The target is a DUF469 domain-containing protein from Alteromonadales. The site lay across several of its strands and the neighbouring loops, and the binder was a 113-residue nanobody.

Target sequence: MNSVKNRRLRKKLYLDEFAMLGFEFSCTLNAKDSNDFDSLLSQLVEFVESRELSMGGGGDNTLFSAFICSDHRYKSVTDEDRAAITAWLDENTAIDNVIIGELIDANYGI

Starting nanobody: DVQLVESGGGLVQPGGSLRLSCAASESIFSSFFMAWYRQGPGEQRELVAVISNADFTNYADSVKGRFTISRDNAKNMVYLLMSNLRPEDTAVYYCNRLSGGPWGQGTQVTVSS

Structure prediction before any mutation:
Amino acid sequence: MNSVKNRRLRKKLYLDEFAMLGFEFSCTLNAKDSNDFDSLLSQLVEFVESRELSMGGGGDNTLFSAFICSDHRYKSVTDEDRAAITAWLDENTAIDNVIIGELIDANYGI
Amino acid sequence: DVQLVESGGGLVQPGGSLRLSCAASESIFSSFFMAWYRQGPGEQRELVAVISNADFTNYADSVKGRFTISRDNAKNMVYLLMSNLRPEDTAVYYCNRLSGGPWGQGTQVTVSS
């Protein structure tokens, strides 16, 4: 019994070479007020976007959590991207309690 | 489609305890960070607690020390143990994965003095 998925079907279903991997993270953003929180969040978003990635999720100045994925359809976050985001978060003194997830399929979660 | 069913809410006096449960479809549960959110009357939904796929946890300051999130991957369950409840904890509580997805109906927690 053979099951064959041609390129068109693989692309429609985001399979194989069309899979989109991303990762989750959670942290504390130690902002003193809402203006400080907005500034810190803007810096984080700017860094994420500088790698042609996008971020979904949110929180407040105590608990923040997000999912990172590529800005481009059919592209995945790489281990290099994950490491760069991790390093950025770890180097920022206003950010604590960083938890970084593994790369997972954005559509299928595995 | 993933379905999430929250339960365990109820009416409780201040200082009381409740344990909320969230049942999820088995296919995606163990790979995701899972979270509890709550929405009070006239308010936006807010993130309350997060548990990673490796059981690391983070909490909002408003509940830290009083709430405990946990998960049982074998049963595809997430729990929120709430203690020392206050009237301001009154809300509909929802579970979801951080990357989003359909919201369940939630479970109402009412803390009445």

Numbering runs sequentially along each chain, with no antibody scheme. All structures and outcomes here are computed predictions, untested by experiment. Each design was compared with the baseline, the best one up to that point.

When S30R and S31K were modeled together in CDR1, the complex was greatly destabilized. The binder's Ser30 had made no lasting contact, while Ser31 had hydrogen-bonded to the backbone of target Gly109. The variant had no reliable placement, leaving the cause unclear.

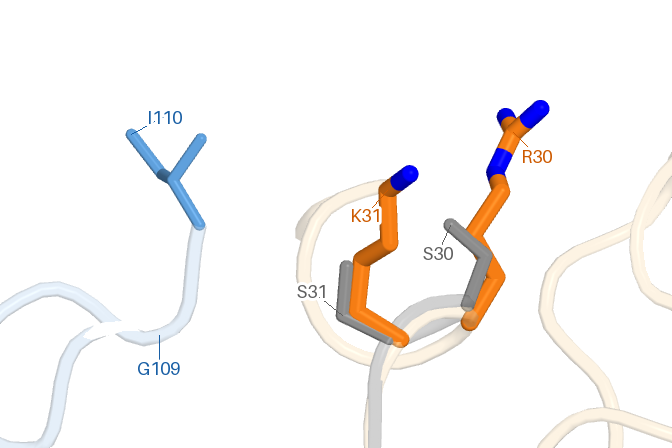
S30R and S31K near target Gly109 and Ile110, with old side chains gray, new ones orange and target residues blue. In every panel, a dashed line is a polar contact in that particular model; a bond that most other predictions lack is treated as absent in the text.

Pairing S31K with L98I increased the predicted affinity. Lys31 gave up the serine's hydrogen bond and only grazed the target. In CDR3, Ile98 kept the leucine's contact with target Ser65 and added Ala66, so its branched shape may have suited that strand better. Both mutations entered the baseline, though their contributions could not be separated.

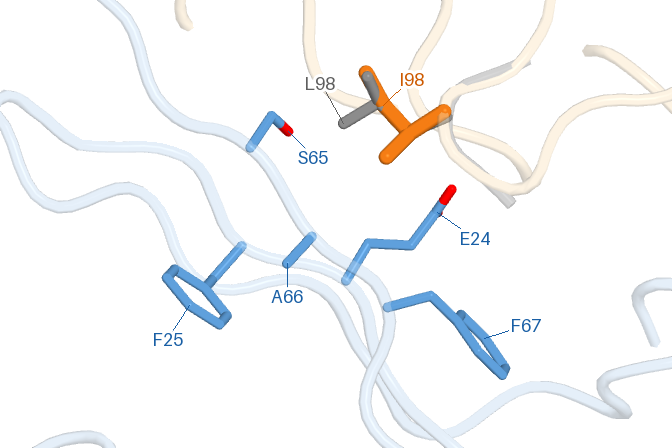
L98I beside target Ser65, Ala66 and Phe67.

With F33W, Y59R and I98R, the modeled interaction was strongly disfavoured, and no dependable pose emerged. The binder's Phe33 had rested against target Glu24, Phe25, Ile99 and Gly101, with its backbone hydrogen-bonded to Glu24. Tryptophan may have crowded that spot, or arginine may have suited Ile98's uncharged contacts poorly. Tyr59 had been peripheral.

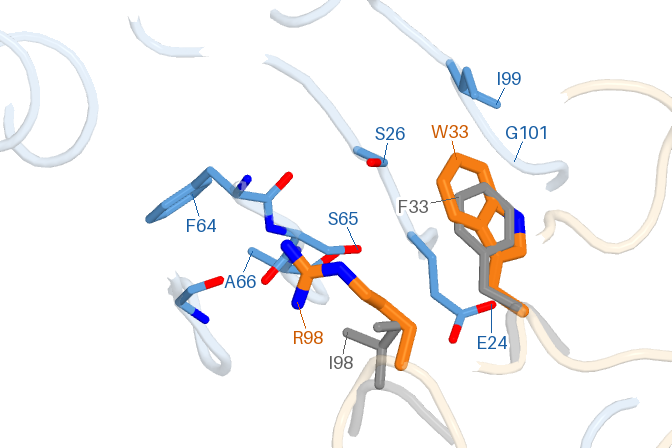
F33W and I98R laid onto the earlier pose, near target Glu24, Ser65 and Ile99.

Once I28Y, F32S and F33L were introduced, the binder was predicted to bind more loosely. Leu33 kept the backbone bond but no longer reached target Ile99 or Gly101, and Ser32 lost the phenylalanine's contacts with Ile104 and Gly109. New contacts, including binder Tyr28 against target Ile110, apparently could not make up for two missing rings.

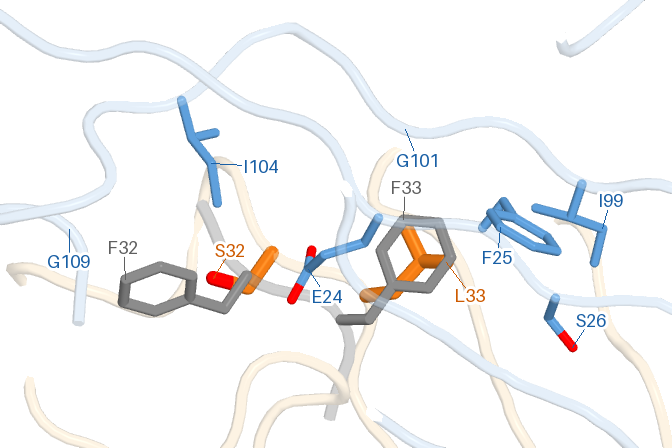
F32S and F33L near target Glu24, Phe25, Ile99 and Ile104.

Under F32V, N58R and S99G, the computed affinity fell sharply. In CDR2, Asn58 had hydrogen-bonded to target Ser26 and the backbone of Asn97, while binder Ser99 had touched target Phe67. The nanobody now sat differently, with Arg58 bonded to the backbone of target Ala106 and the other two new residues hardly engaged.

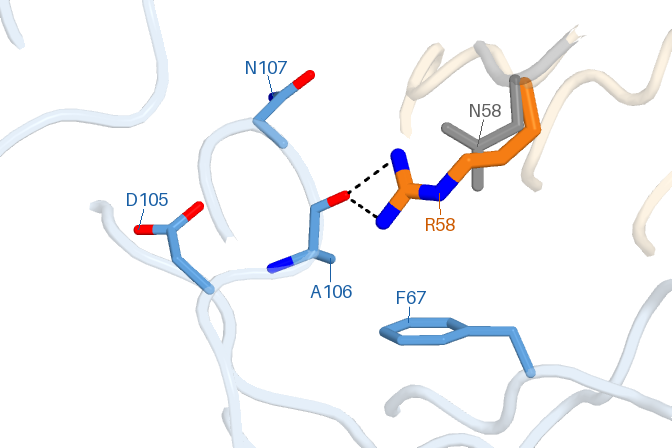
N58R near target Asp105, Ala106 and Asn107, with the old binder laid onto the new pose.

Modeling F33Y, F56Y and I98M destabilized the complex. The binder moved to another surface, where Tyr33 hydrogen-bonded to target Asp90 and Met98 lay against Ala83, Ala84 and Ala87. Tyr56 lost the phenylalanine's contact with target Ile99. Even these conservative mutations, taken together, did not preserve the pose.

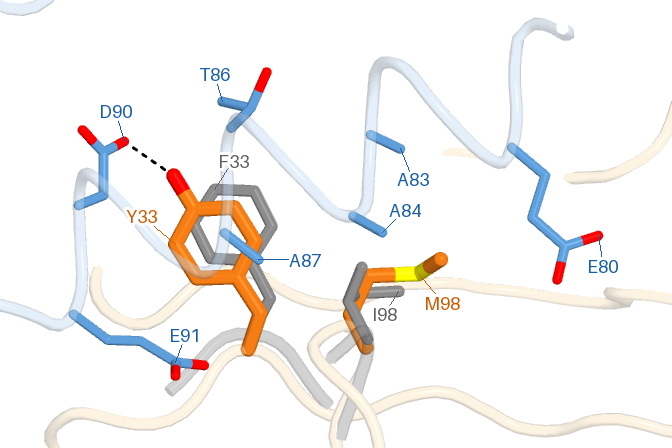
F33Y and I98M near target Ala83, Ala87 and Asp90, with the old binder laid onto the new pose.

The combination of I28P, F33L and V50E greatly decreased the predicted affinity and left the binder's position uncertain. Val50 had lain against target Leu63, a greasy neighbour that would offer a carboxylate little. Proline may also have constrained CDR1, and Phe33's ring was gone again.

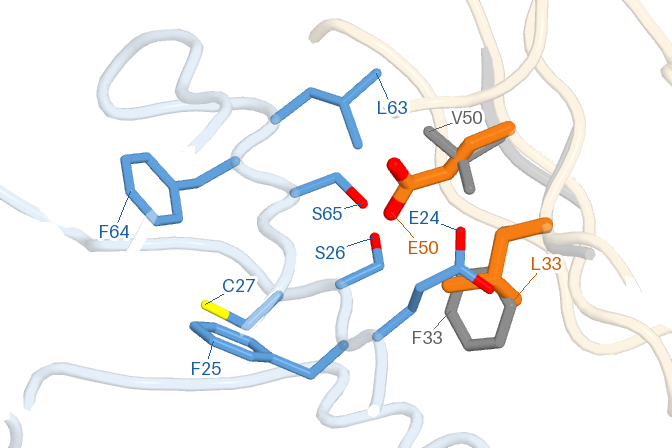
F33L and V50E laid onto the earlier pose, near target Phe25, Ser26 and Leu63.

With F56G and N58I, binding was heavily disfavoured in the model, which settled on no clear arrangement. Both binder residues had contacted target Ile99. Glycine has no side chain to cover it, and isoleucine cannot make the asparagine's side-chain hydrogen bonds.

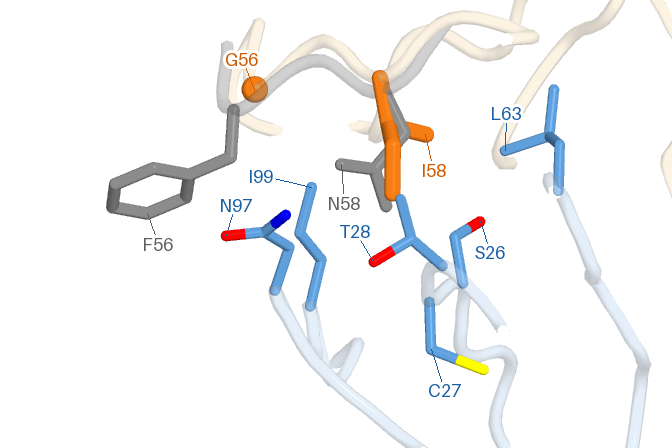
F56G and N58I near target Ser26, Asn97 and Ile99.

Carrying K31S, N58Y and I98L, the binder was expected to bind far more loosely, and it could not be placed reliably. Two of these mutations were reversions, making this the starting nanobody plus N58Y. Since the start had a defined interface, the tyrosine was the likely problem, perhaps too bulky for the space by target Ser26 and Asn97.

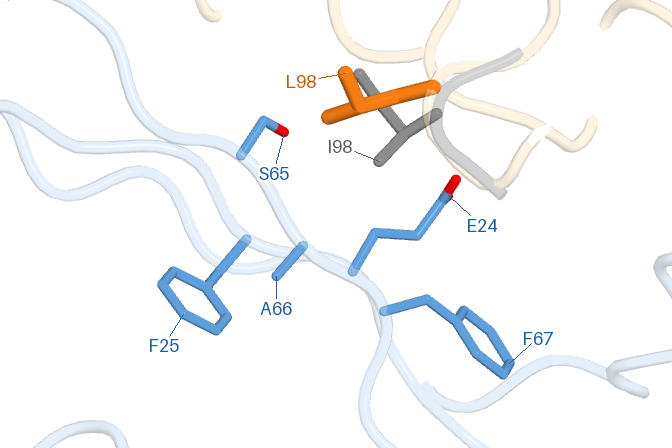
I98L laid onto the earlier pose, near target Ser65, Ala66 and Phe67.

Under K31E and N58S, the predicted affinity dropped steeply, with no trustworthy pose. Serine is polar but may have been too short to bridge target Ser26 and Asn97. Glu31 also put a negative charge where the lysine had brushed target Glu24.

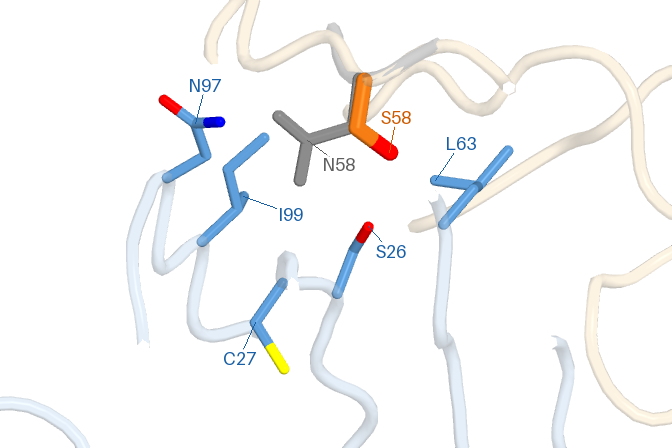
N58S laid onto the earlier pose, near target Ser26 and Asn97.

When F32S, F33S and N58S were modeled, the complex was severely destabilized and had no convincing geometry. Small serines replaced the rings that had covered target Phe25, Ile99 and Ile104, along with the bridging asparagine, probably leaving too little to hold the interface together.

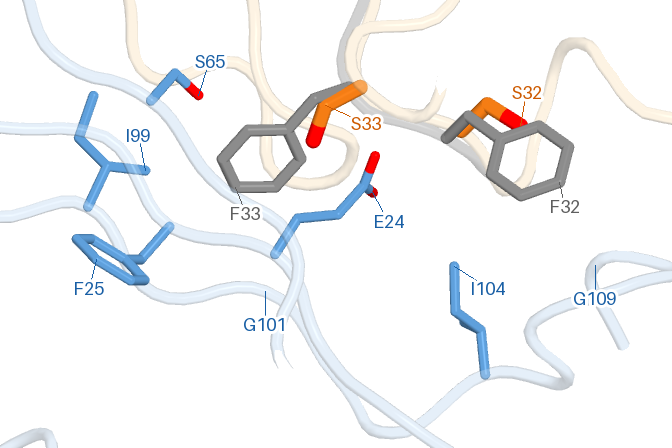
F32S and F33S laid onto the earlier pose, near target Phe25, Ile99 and Ile104.

Within CDR2, N53S, F56R and T57I raised the computed affinity. Arg56 lay against target Ile99 as the phenylalanine had, plausibly using the hydrocarbon part of its side chain. Ser53 made no stable contact, Ile57 only skimmed Ile99, and binder Asn58 gained contact with target Thr28. These small differences did not clearly explain the gain. All three mutations joined the baseline.

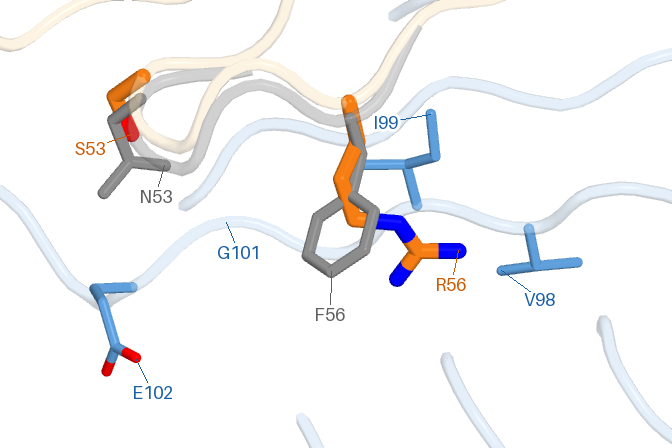
N53S and F56R near target Ile99, Gly101 and Glu102.

With I57T and N58A, the predicted interaction was strongly disfavoured. Position 57 stayed marginal, but Ala58 lost the hydrogen bonds to target Ser26 and Asn97 and the contacts with Cys27 and Thr28. The pose shifted, drawing binder Phe33 and Val50 away from Ser26. Threonine had been tolerated at 57 before, which pointed to the loss of asparagine.

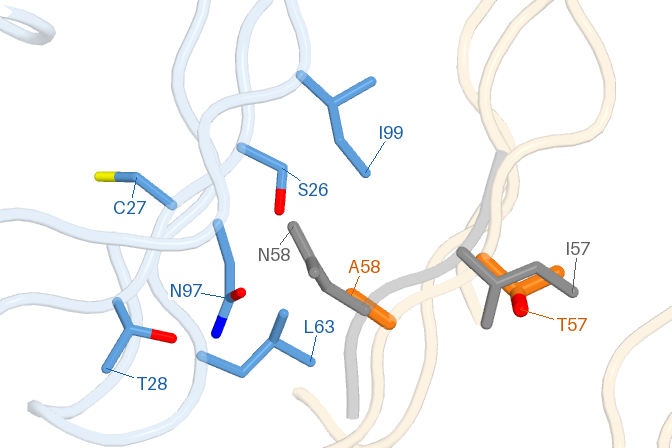
I57T and N58A near target Ser26, Thr28 and Asn97.

Once S30R and A54D were introduced, the binder was predicted to bind more tightly, and both were carried forward. Where the serine had been idle, Arg30 hydrogen-bonded to the backbone of target Tyr108 and lay along Gly109 and Ile110. Binder Lys31 gained contact with Ile104 and a backbone bond to Gly109, and Phe32 reached Phe67. Position 54 stayed out of contact, making arginine the likelier contributor. Arg30 with Lys31 had fared very badly in the first design, so the rest of the sequence evidently mattered.

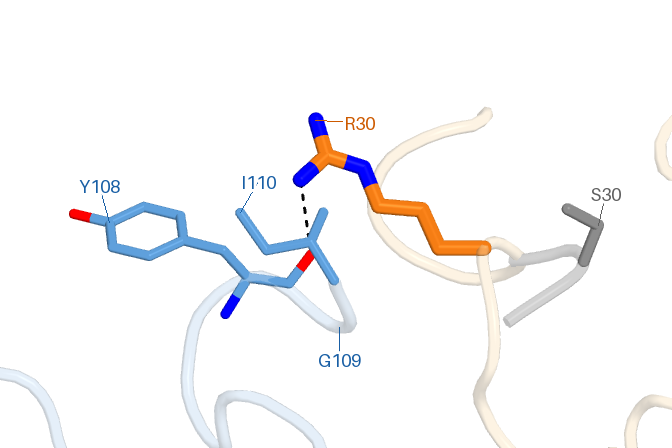
S30R beside target Tyr108, Gly109 and Ile110.

Under R30G and I57L, the modeled affinity moved downward. Gly30 lost the arginine's contacts, and the accompanying gains at binder Lys31 and Phe32 disappeared too. Leu57 was as peripheral as isoleucine, supporting the idea that Arg30 helped seat CDR1.

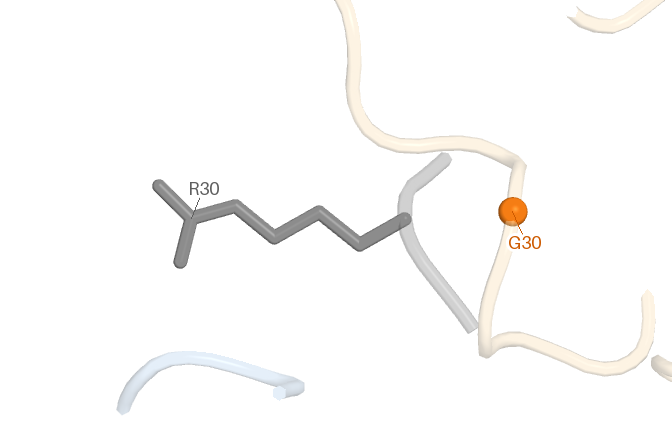
R30G, with the old binder laid onto the new pose and no target residue close enough to draw.

When R30S, R56G and N58A were modeled, the complex was greatly destabilized. Ser30 let go of the target's C-terminal loop, and Ala58 lacked the asparagine's hydrogen bonds. Gly56 scarcely reached target Ile99 and lost a hydrogen bond that Arg56 had been making to the backbone of Ile100.

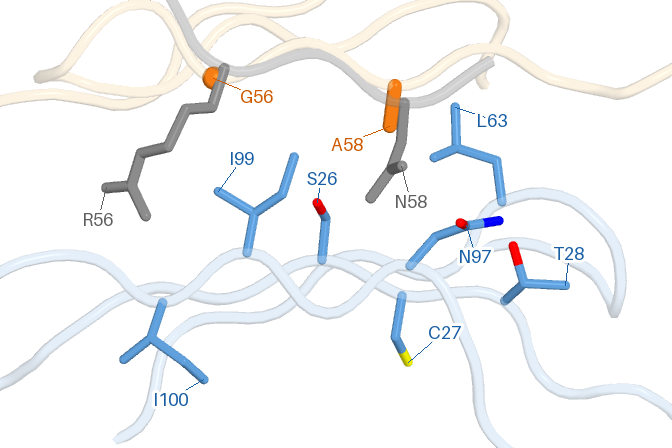
R56G and N58A near target Ser26, Asn97, Ile99 and Ile100.

The best design overall carried S30R, S31K, N53S, A54D, F56R, T57I and L98I. Its predicted binding was far better than the start's, with a confidently modeled interface.

Final nanobody: DVQLVESGGGLVQPGGSLRLSCAASESIFRKFFMAWYRQGPGEQRELVAVISSDDRINYADSVKGRFTISRDNAKNMVYLLMSNLRPEDTAVYYCNRISGGPWGQGTQVTVSS

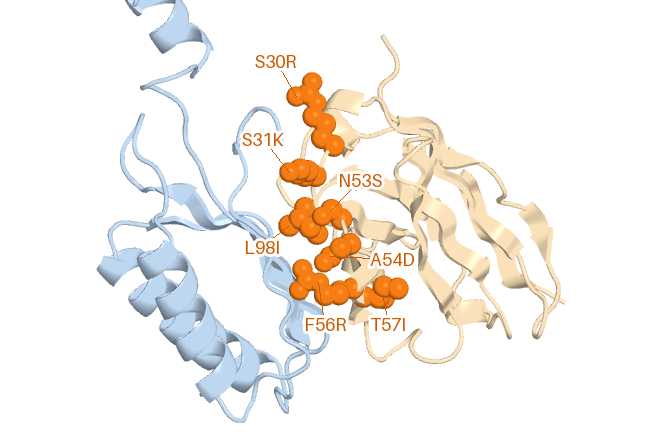
The final complex, with the target pale blue, the binder pale orange and side chains that differ from the start as orange spheres.

Against this target, the predictions favor two phenylalanines in CDR1: binder Phe33 over target Phe25, Ile99 and Gly101, and Phe32 against Phe67, Ile104 and Tyr108. They also favor a compact amide at binder position 58, bridging target Ser26 and Asn97. Every design that replaced one of these three fared worse, though always alongside other mutations.

Around that core, long basic side chains suited the final model. Binder Arg30 and Arg56 combined nonpolar contact with hydrogen bonds to the target's backbone, and Lys31 formed a salt bridge with target Glu102. Nonpolar residues suited the strand running from target Leu63 to Ala66, which binder Leu47, Val50 and Ile98 covered. The predictions argue against resizing the core residues, trimming the arginines, or placing charges at binder positions 50 and 98.